Interviewer: The target is alpha-ribazole phosphatase from Pseudomonadota: MELHLIRHPRPDVPAGVCYGQRDVGLAEPAATVAARLRPLLPPQFELHASPLARARLLAEALGEPRLDARLKEIHFGEWEGQLFAELGGALDEWATDPLGFRAPGGESAREMSIRVLHWLDALLASAPPRPVVVVAHGGPLRAIAGHLLGLPAERWLGLDFECGHVTRLDVENWGVVLKWFNR

The starting minibinder is: MRLLARVERGGFDLIVERDDDGRIVVRDEDAEEYDLRATAEPLSGNRYKVTLSGSGENRPPGSSSEEVTLNDIEDFVDLFAKHQSAANLLAKFM

Co-folded model of the target and the binder:
């Protein structure tokens, strides 16, 4: 099965601001990004997306997405909308355990990965007859690819998915092949 | 601002300066869209009020402060580099 992972285009949010599940828009037109990506995608595919606008809008420019809340970015709770400098020492504490730390009112990266991988398990169990395209966020895509490639969760950040780019994995019974990264 | 030092720490090329009020300021020489600065104000002995402030395009600066012990300028540079590294890590998560 061909699996195409797309990180949403650049969001309309200032650098140094934590946004998580805040429903921020796009800094560039979804149609422009879709036009660049379309030649890289198979002619027919099953389309899945995060319901957050920055992912959903690109997915809607590519086709008719099945939206799934399990594909949302990590919920950073009370950190959302704050500058990194405003987080102060709490940000430093987070960095010592980024998988386990939960911002107030949010979720940990481990909790996010559990819901994302539950979605992936359901997808794979459905045995899709066509290539699959997923439009989501850095956190969810790292969890999907990292898990499929057998990376421990502590190493998933090594997968540097770029906004508005596509990565292809071939998921086979015998294993997983990374065909290309950030096209 | 008066340049005091250039220091390589934690993978960053840092600038240490003295402002017009005599405070010590650390910043990343290579900062692009997000400009983080740390300012140390003396309290007593080796205790300082450190203010982290950051700004980005189209957003007013925001800050936080805490009281810390700094035995020398290297402790202050280490504090900045740690926070900048954590900020870069959070940016990759999003």
């Amino acid at each position: 099965m061909e699996l195409h992972l797309i990180r949403h285009p650049r969001p309309d949010v200032p650098a140094g601001v934590c946004y998580g599940q805040r429903d921020v828009g796009l800094a560039e037109p979804a149609a422009t990004v879709a036009a660049r990506l379309r030649p890289l995608l198979p002619p027919q595919f099953e389309l899945h997306a995060s319901p957050l606008a920055r992912a959903r809008l690109l997915a809607e420019a590519l086709g008719e997405p099945r939206l799934d809340a399990r594909l949302k970015e990590i919920h950073f709770g009370e950190w959302e909308g704050q500058l990194f400098a405003e987080l102060g020492g709490a940000l430093d504490e987070w960095a010592t355990d980024p998988l386990g730390f939960r911002a107030p009112g949010g979720e940990s990266a481990r909790e996010m990965s559990i819901r994302v991988l539950h979605w992936l398990d359901a997808l794979l169990a459905s045995a899709p007859p066509r290539p699959v395209v997923v439009v989501a966020h850095g956190g969810p895509l790292r969890a999907i690819a990292g898990h499929l490639l057998g990376l421990p969760a502590e190493r998933w950040l090594g997968l540097d998915f770029e906004c508005g780019h596509v990565t292809r994995l071939d998921v086979e019974n015998w294993g997983v092949v990374l065909k290309w990264f950030n096209r | 601002m008066r340049l005091l030092a250039r220091v390589e720490r934690g993978g960053f090329d840092l600038i240490v300066e003295r402002d017009d009020d005599g405070r010590i300021v650390v910043r990343d020489e290579d900062a692009e869209e997000y400009d983080l600065r740390a300012t140390a104000e003396p309290l007593s002995g080796n205790r300082y009020k450190v203010t982290l402030s950051g700004s980005g395009e189209n957003r007013p600066p925001g800050s936080s402060s805490e009281e810390v012990t700094l035995n020398d300028i290297e402790d202050f540079v280490d504090l900045f580099a740690k926070h900048q590294s954590a900020a870069n890590l959070l940016a990759k998560f999003m």

All structures and binding changes here are computed predictions, unconfirmed by measurement. Does swapping in E33M and L89R on the binder raise binding?

Designer: It doesn't; predicted binding drops. Loop position 33 loses its faint contact with target A15. On the helix, L89 rests against target W94, A95 and L157; arginine gains a hydrogen bond to A95's backbone but leaves L157, and binder L90 loses target C18. Reduced nonpolar packing may be the cost, though either swap could be responsible. The start remains the baseline.

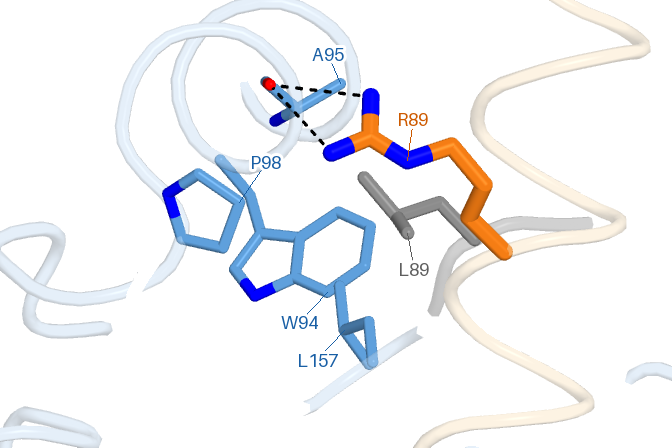
L89R beside target W94, A95 and L157, with the old side chain gray, the new one orange and target residues blue. Dashes in these pictures mark polar contacts in a single prediction; the discussion ignores those that don't recur across predictions.

Interviewer: Are A87Y and M94I together a favourable change?

Designer: No, they're predicted to be strongly unfavourable. The helix tyrosine adds target G16 to its contact with F84, while isoleucine at the binder's tail loses target C18. Binder Y34 also loses target F84, and binder H83 loses target G88 and L91. The bulky ring may displace its neighbours, but this design doesn't separate the swaps.

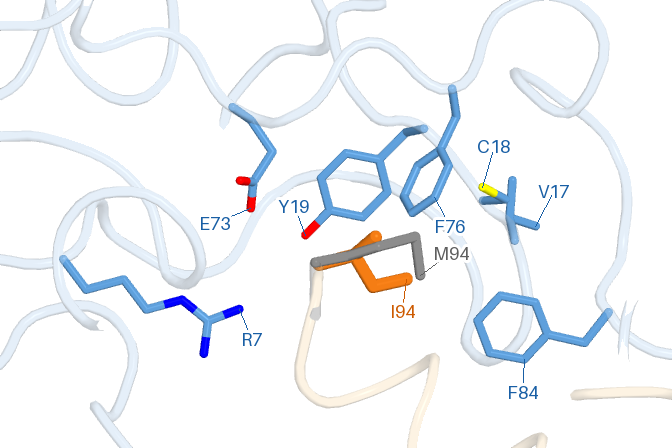
M94I beside target C18, Y19, F76 and F84.

Interviewer: What does K92E do to binding?

Designer: Nothing notable; predicted binding holds steady, so lysine stays. This helix position trades a salt bridge with target D160 for a like-charge pairing, yet keeps its backbone hydrogen bond to target R142. That suggests the salt bridge contributes little.

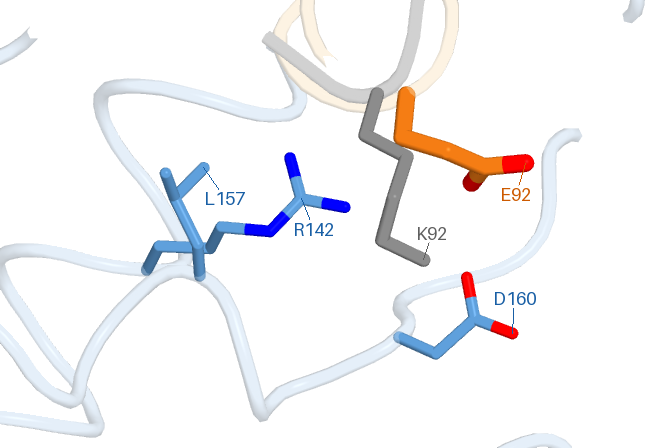
K92E beside target R142, L157 and D160.

Interviewer: Is S64Q a neutral change?

Designer: No, it's modelled as detrimental. The strand serine hydrogen-bonds to the backbone of target A85. Glutamine lies against target E86 and G88 without that bond, probably because it's too long to place its polar end there.

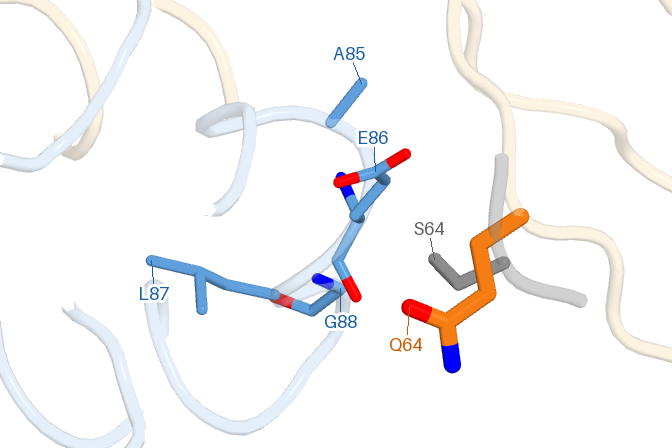
S64Q beside target A85, E86 and G88.

Interviewer: Does S63W raise binding?

Designer: It doesn't; predicted binding falls sharply. Serine on that same strand only grazes target A85 and E86, and with tryptophan the binder can't be placed reliably. Crowding is plausible, but there are no trustworthy new contacts to show it.

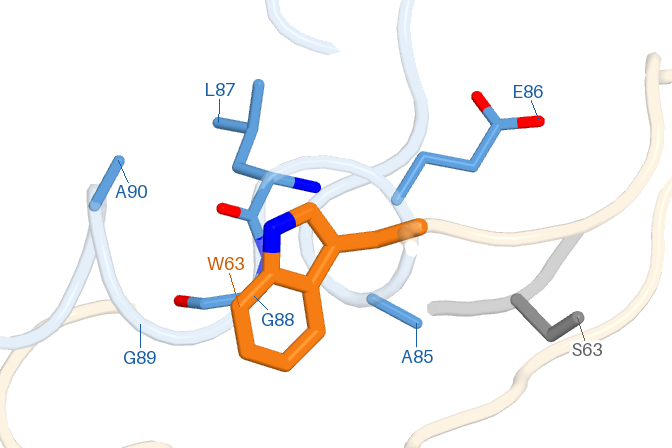
S63W laid onto the earlier design's pose, beside target A85, E86, L87 and G88.

Interviewer: Is G54Y favourable?

Designer: No, it's predicted to be very unfavourable. This strand glycine sits at the edge of target L83 and A85. Tyrosine presses against L83, while binder R59, L90 and K92 lose their respective contacts with target L83, C18 and D160. I infer that the ring shifts the wider interface.

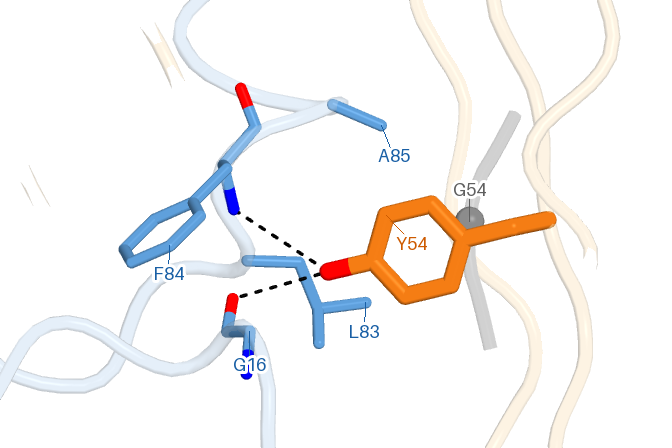
G54Y beside target L83, F84 and A85.

Interviewer: What does L90N do?

Designer: It greatly weakens predicted binding. The helix leucine nestles among target C18, F76, W79, F84, L91 and W94, whereas the asparagine design has no dependable bound arrangement. A polar amide probably gains too little in this hydrophobic pocket to repay shedding its water.

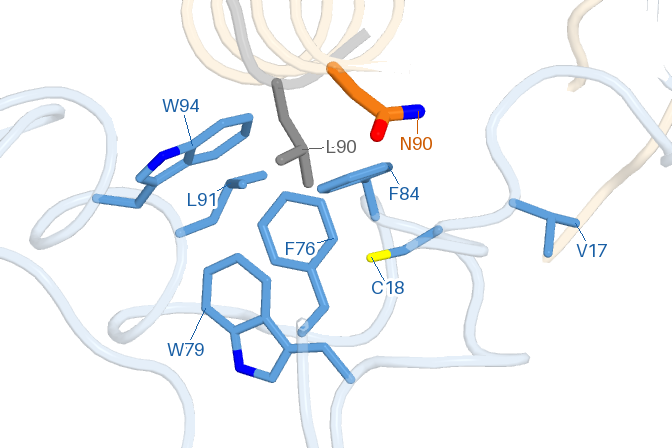
L90N among target C18, F76, W79, F84, L91 and W94.

Interviewer: Is A87S neutral?

Designer: No, it's computed to be beneficial, and this design becomes the baseline. Serine meets target F84 as alanine does. Nearby on the helix, binder H83 gains a hydrogen bond to F84's backbone, while binder F93 loses target A109. The new bond may help, but it also appears with the neutral K92E, so it isn't a full explanation.

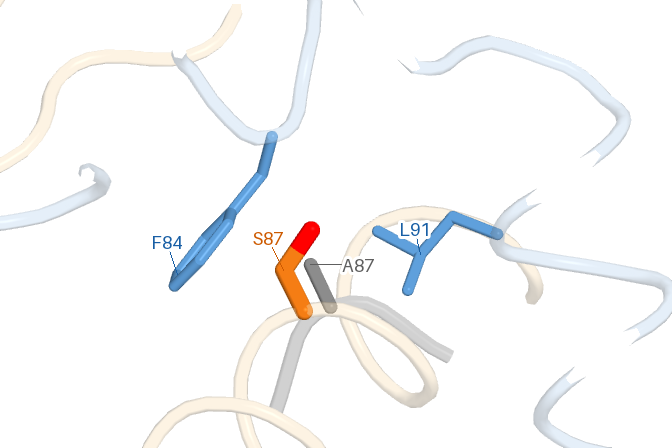
A87S beside target F84 and L91.

Interviewer: Does H83V raise binding from there?

Designer: It doesn't; it lowers predicted binding substantially. Histidine hydrogen-bonds to target D92 and the F84 backbone, and fits against G88 and L91. Valine only brushes L91. Short and nonpolar, it can replace neither bond, which likely explains the loss.

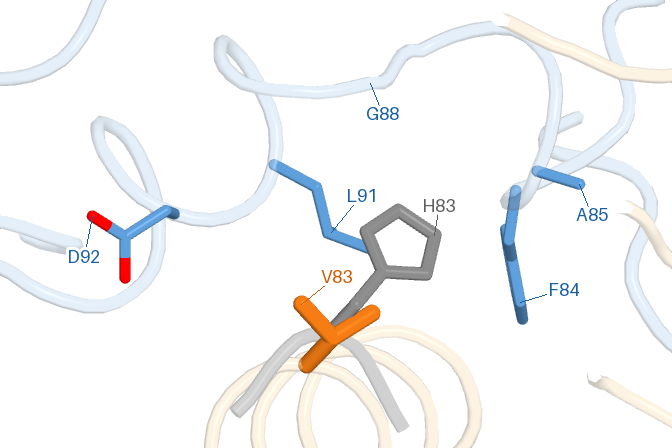
H83V beside target F84, G88, L91 and D92.

Interviewer: Is K82R a favourable swap?

Designer: It's neutral in the prediction, so it isn't kept. The helix lysine leans on target D92, and arginine hardly reaches it. That contact seems to matter little.

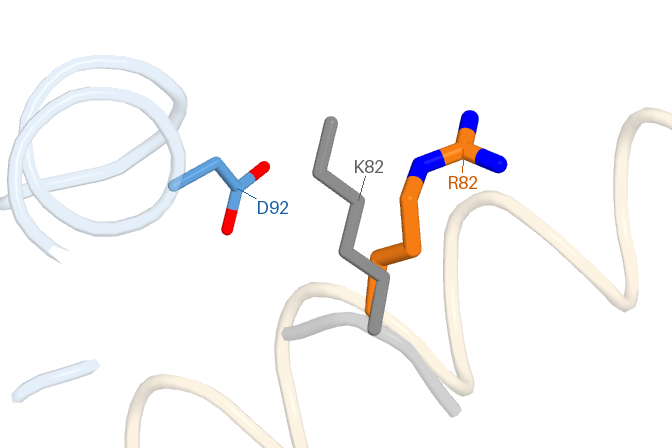
K82R beside target D92.

Interviewer: What do E57K and F93A do together?

Designer: They strengthen predicted binding, and both join the baseline. Loop position 57 reverses charge but still only skims target P14. On the helix, F93 contacts target I74, F76, W94 and L157, and alanine retains just W94. Binder Y34 gains target L83, while binder M94 loses its backbone bond to target R7. These contacts don't explain the gain, and neither swap can take the credit alone.

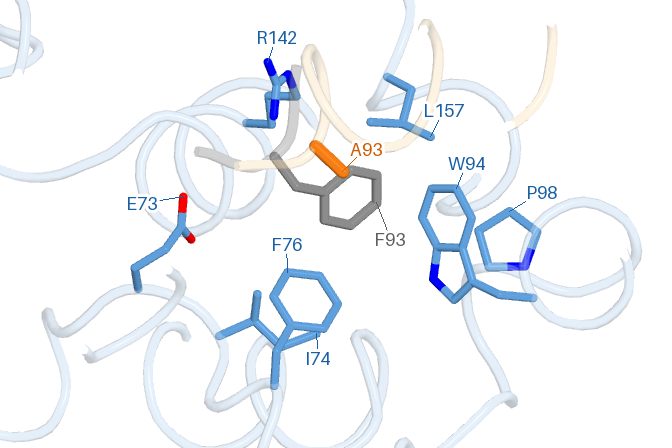
F93A beside target I74, F76, W94 and L157.

Interviewer: Is R59H neutral?

Designer: Yes, it's predicted neutral, and arginine stays. Histidine preserves this loop's packing against target P14, V17 and L83, but gives up the hydrogen bond to G81's backbone and the salt bridge with E86. Those polar links appear dispensable.

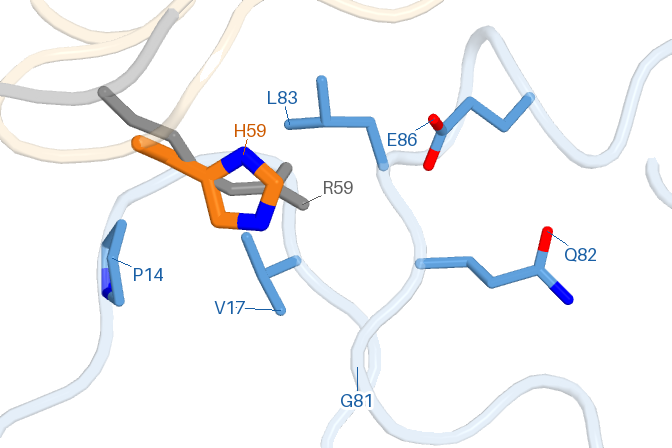
R59H beside target P14, V17, G81, L83 and E86.

Interviewer: Do L89I and L90Y raise binding?

Designer: They don't; modelled binding is far weaker. The two leucines cover the hydrophobic patch around target W94, and the new design finds no convincing placement. Tyrosine may overfill the pocket, or beta-branched isoleucine may suit the helix poorly; their effects can't be separated.

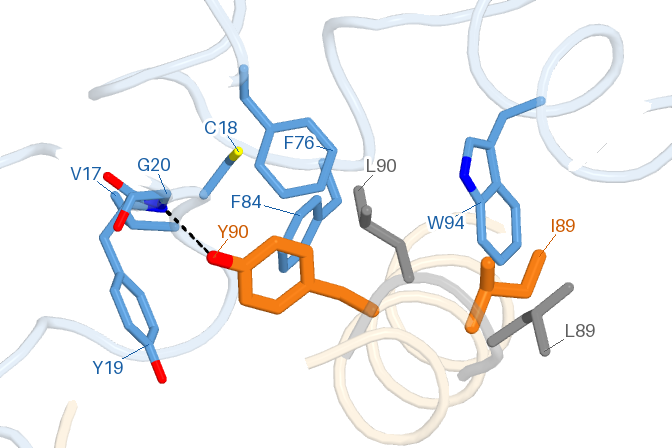
L90Y and L89I beside target C18, F76, F84 and W94.

Interviewer: Is K92R favourable?

Designer: It's predicted to be neither favourable nor harmful, so the baseline stands. Arginine preserves the positive charge, the salt bridge with target D160 and the backbone bond to target R142.

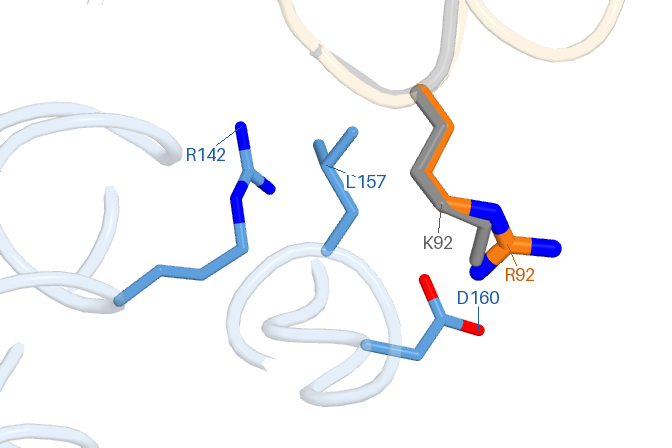
K92R beside target R142, L157 and D160.

Interviewer: What does G56S do to binding?

Designer: It strengthens computed binding and is carried forward. The loop glycine scarcely meets target A15, whereas serine hydrogen-bonds to its backbone. That bond, perhaps with a less flexible loop, seems to outweigh binder R59 losing target V17.

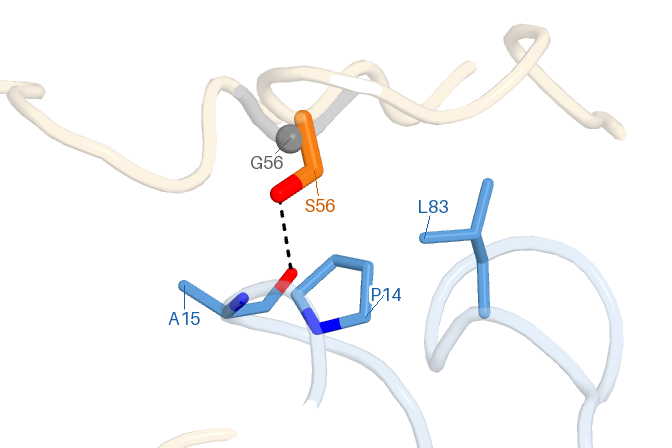
G56S beside target P14, A15 and L83.

Interviewer: Is combining R59H and K92R neutral on this baseline?

Designer: Yes, predicted binding is about the same, and neither is kept. Histidine loses the salt bridge with target E86, but picks up V17 and this time retains the G81 bond. Arginine adds packing against target D160 and a hydrogen bond to L157's backbone. As with the separate swaps, both positions look tolerant.

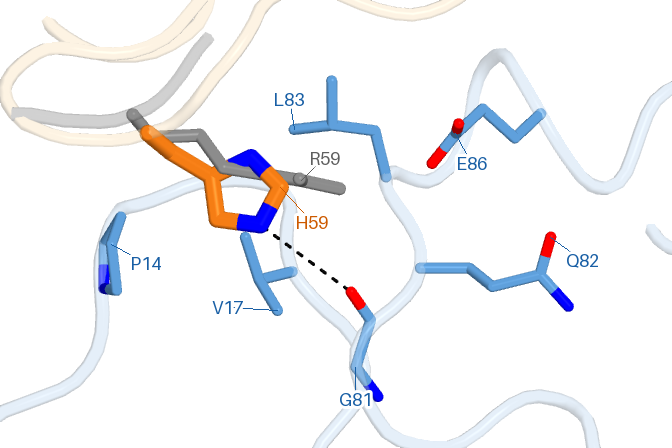
R59H beside target P14, V17, G81, L83 and E86.

Interviewer: Does N58F raise binding?

Designer: It doesn't; predicted binding is flat, and asparagine stays. It just brushes target P14 from the loop, and phenylalanine makes no lasting contact, so the ring apparently finds no target surface to settle against.

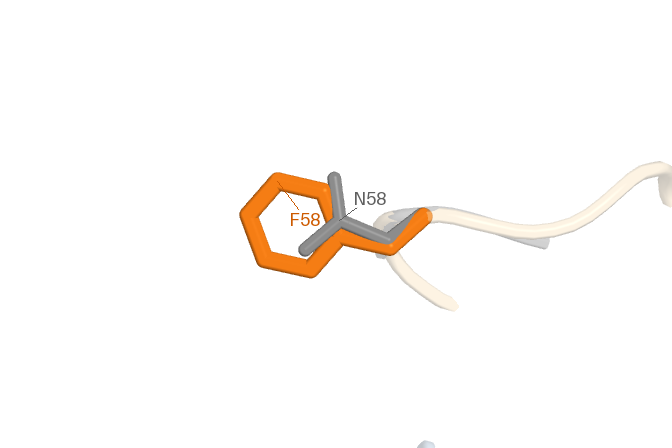
N58F, with no target residue close enough to be drawn.

Interviewer: Is P42R favourable?

Designer: It's modelled as neutral and isn't kept. Neither residue engages the target from this strand position, which probably explains the indifference. Binder L52 gains contact with target A85 without evident benefit.

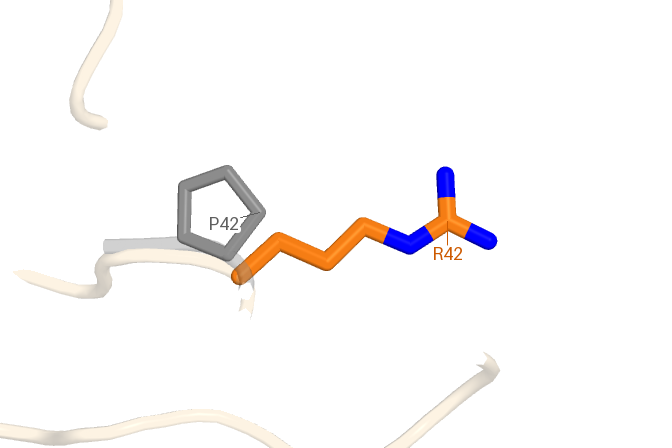
P42R, with no target residue close enough to be drawn.

Interviewer: Which design is best overall?

Designer: The one carrying G56S, E57K, A87S and F93A. It's predicted to bind far better than the start, with a confidently modelled interface. Its sequence is: MRLLARVERGGFDLIVERDDDGRIVVRDEDAEEYDLRATAEPLSGNRYKVTLSGSSKNRPPGSSSEEVTLNDIEDFVDLFAKHQSASNLLAKAM

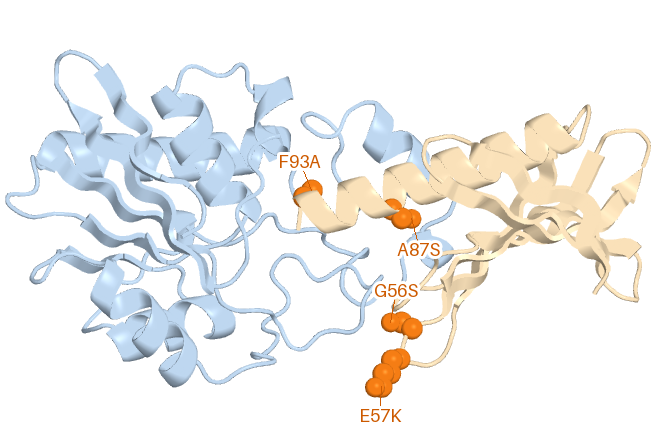
The whole final complex, with the target pale blue, the binder pale orange and side chains that differ from the start as orange spheres.

Interviewer: What does this target want from a binder?

Designer: The predictions favour a helix that puts leucine at 90 into the pocket lined by target F76, W79, F84 and W94, with histidine at 83 bonding to target D92 and the F84 backbone. Binder L89 and M94 add nonpolar packing, though they're only changed in pairs, and Y34 contacts the target but is untested.

They also favour small polar side chains near the target's backbone: serine at binder 56 for target A15, and at binder 64 for target A85. Serine suits binder 87 too, and K57 with A93 is favoured as a pair. Binder positions 59, 82 and 92 tolerate the swaps tried, with little sign that salt bridges drive predicted binding.

On the binder, the predictions argue against large aromatics at 54 and 63, glutamine's extra length at 64, losing the hydrogen bonds at 83, and a polar side chain at 90.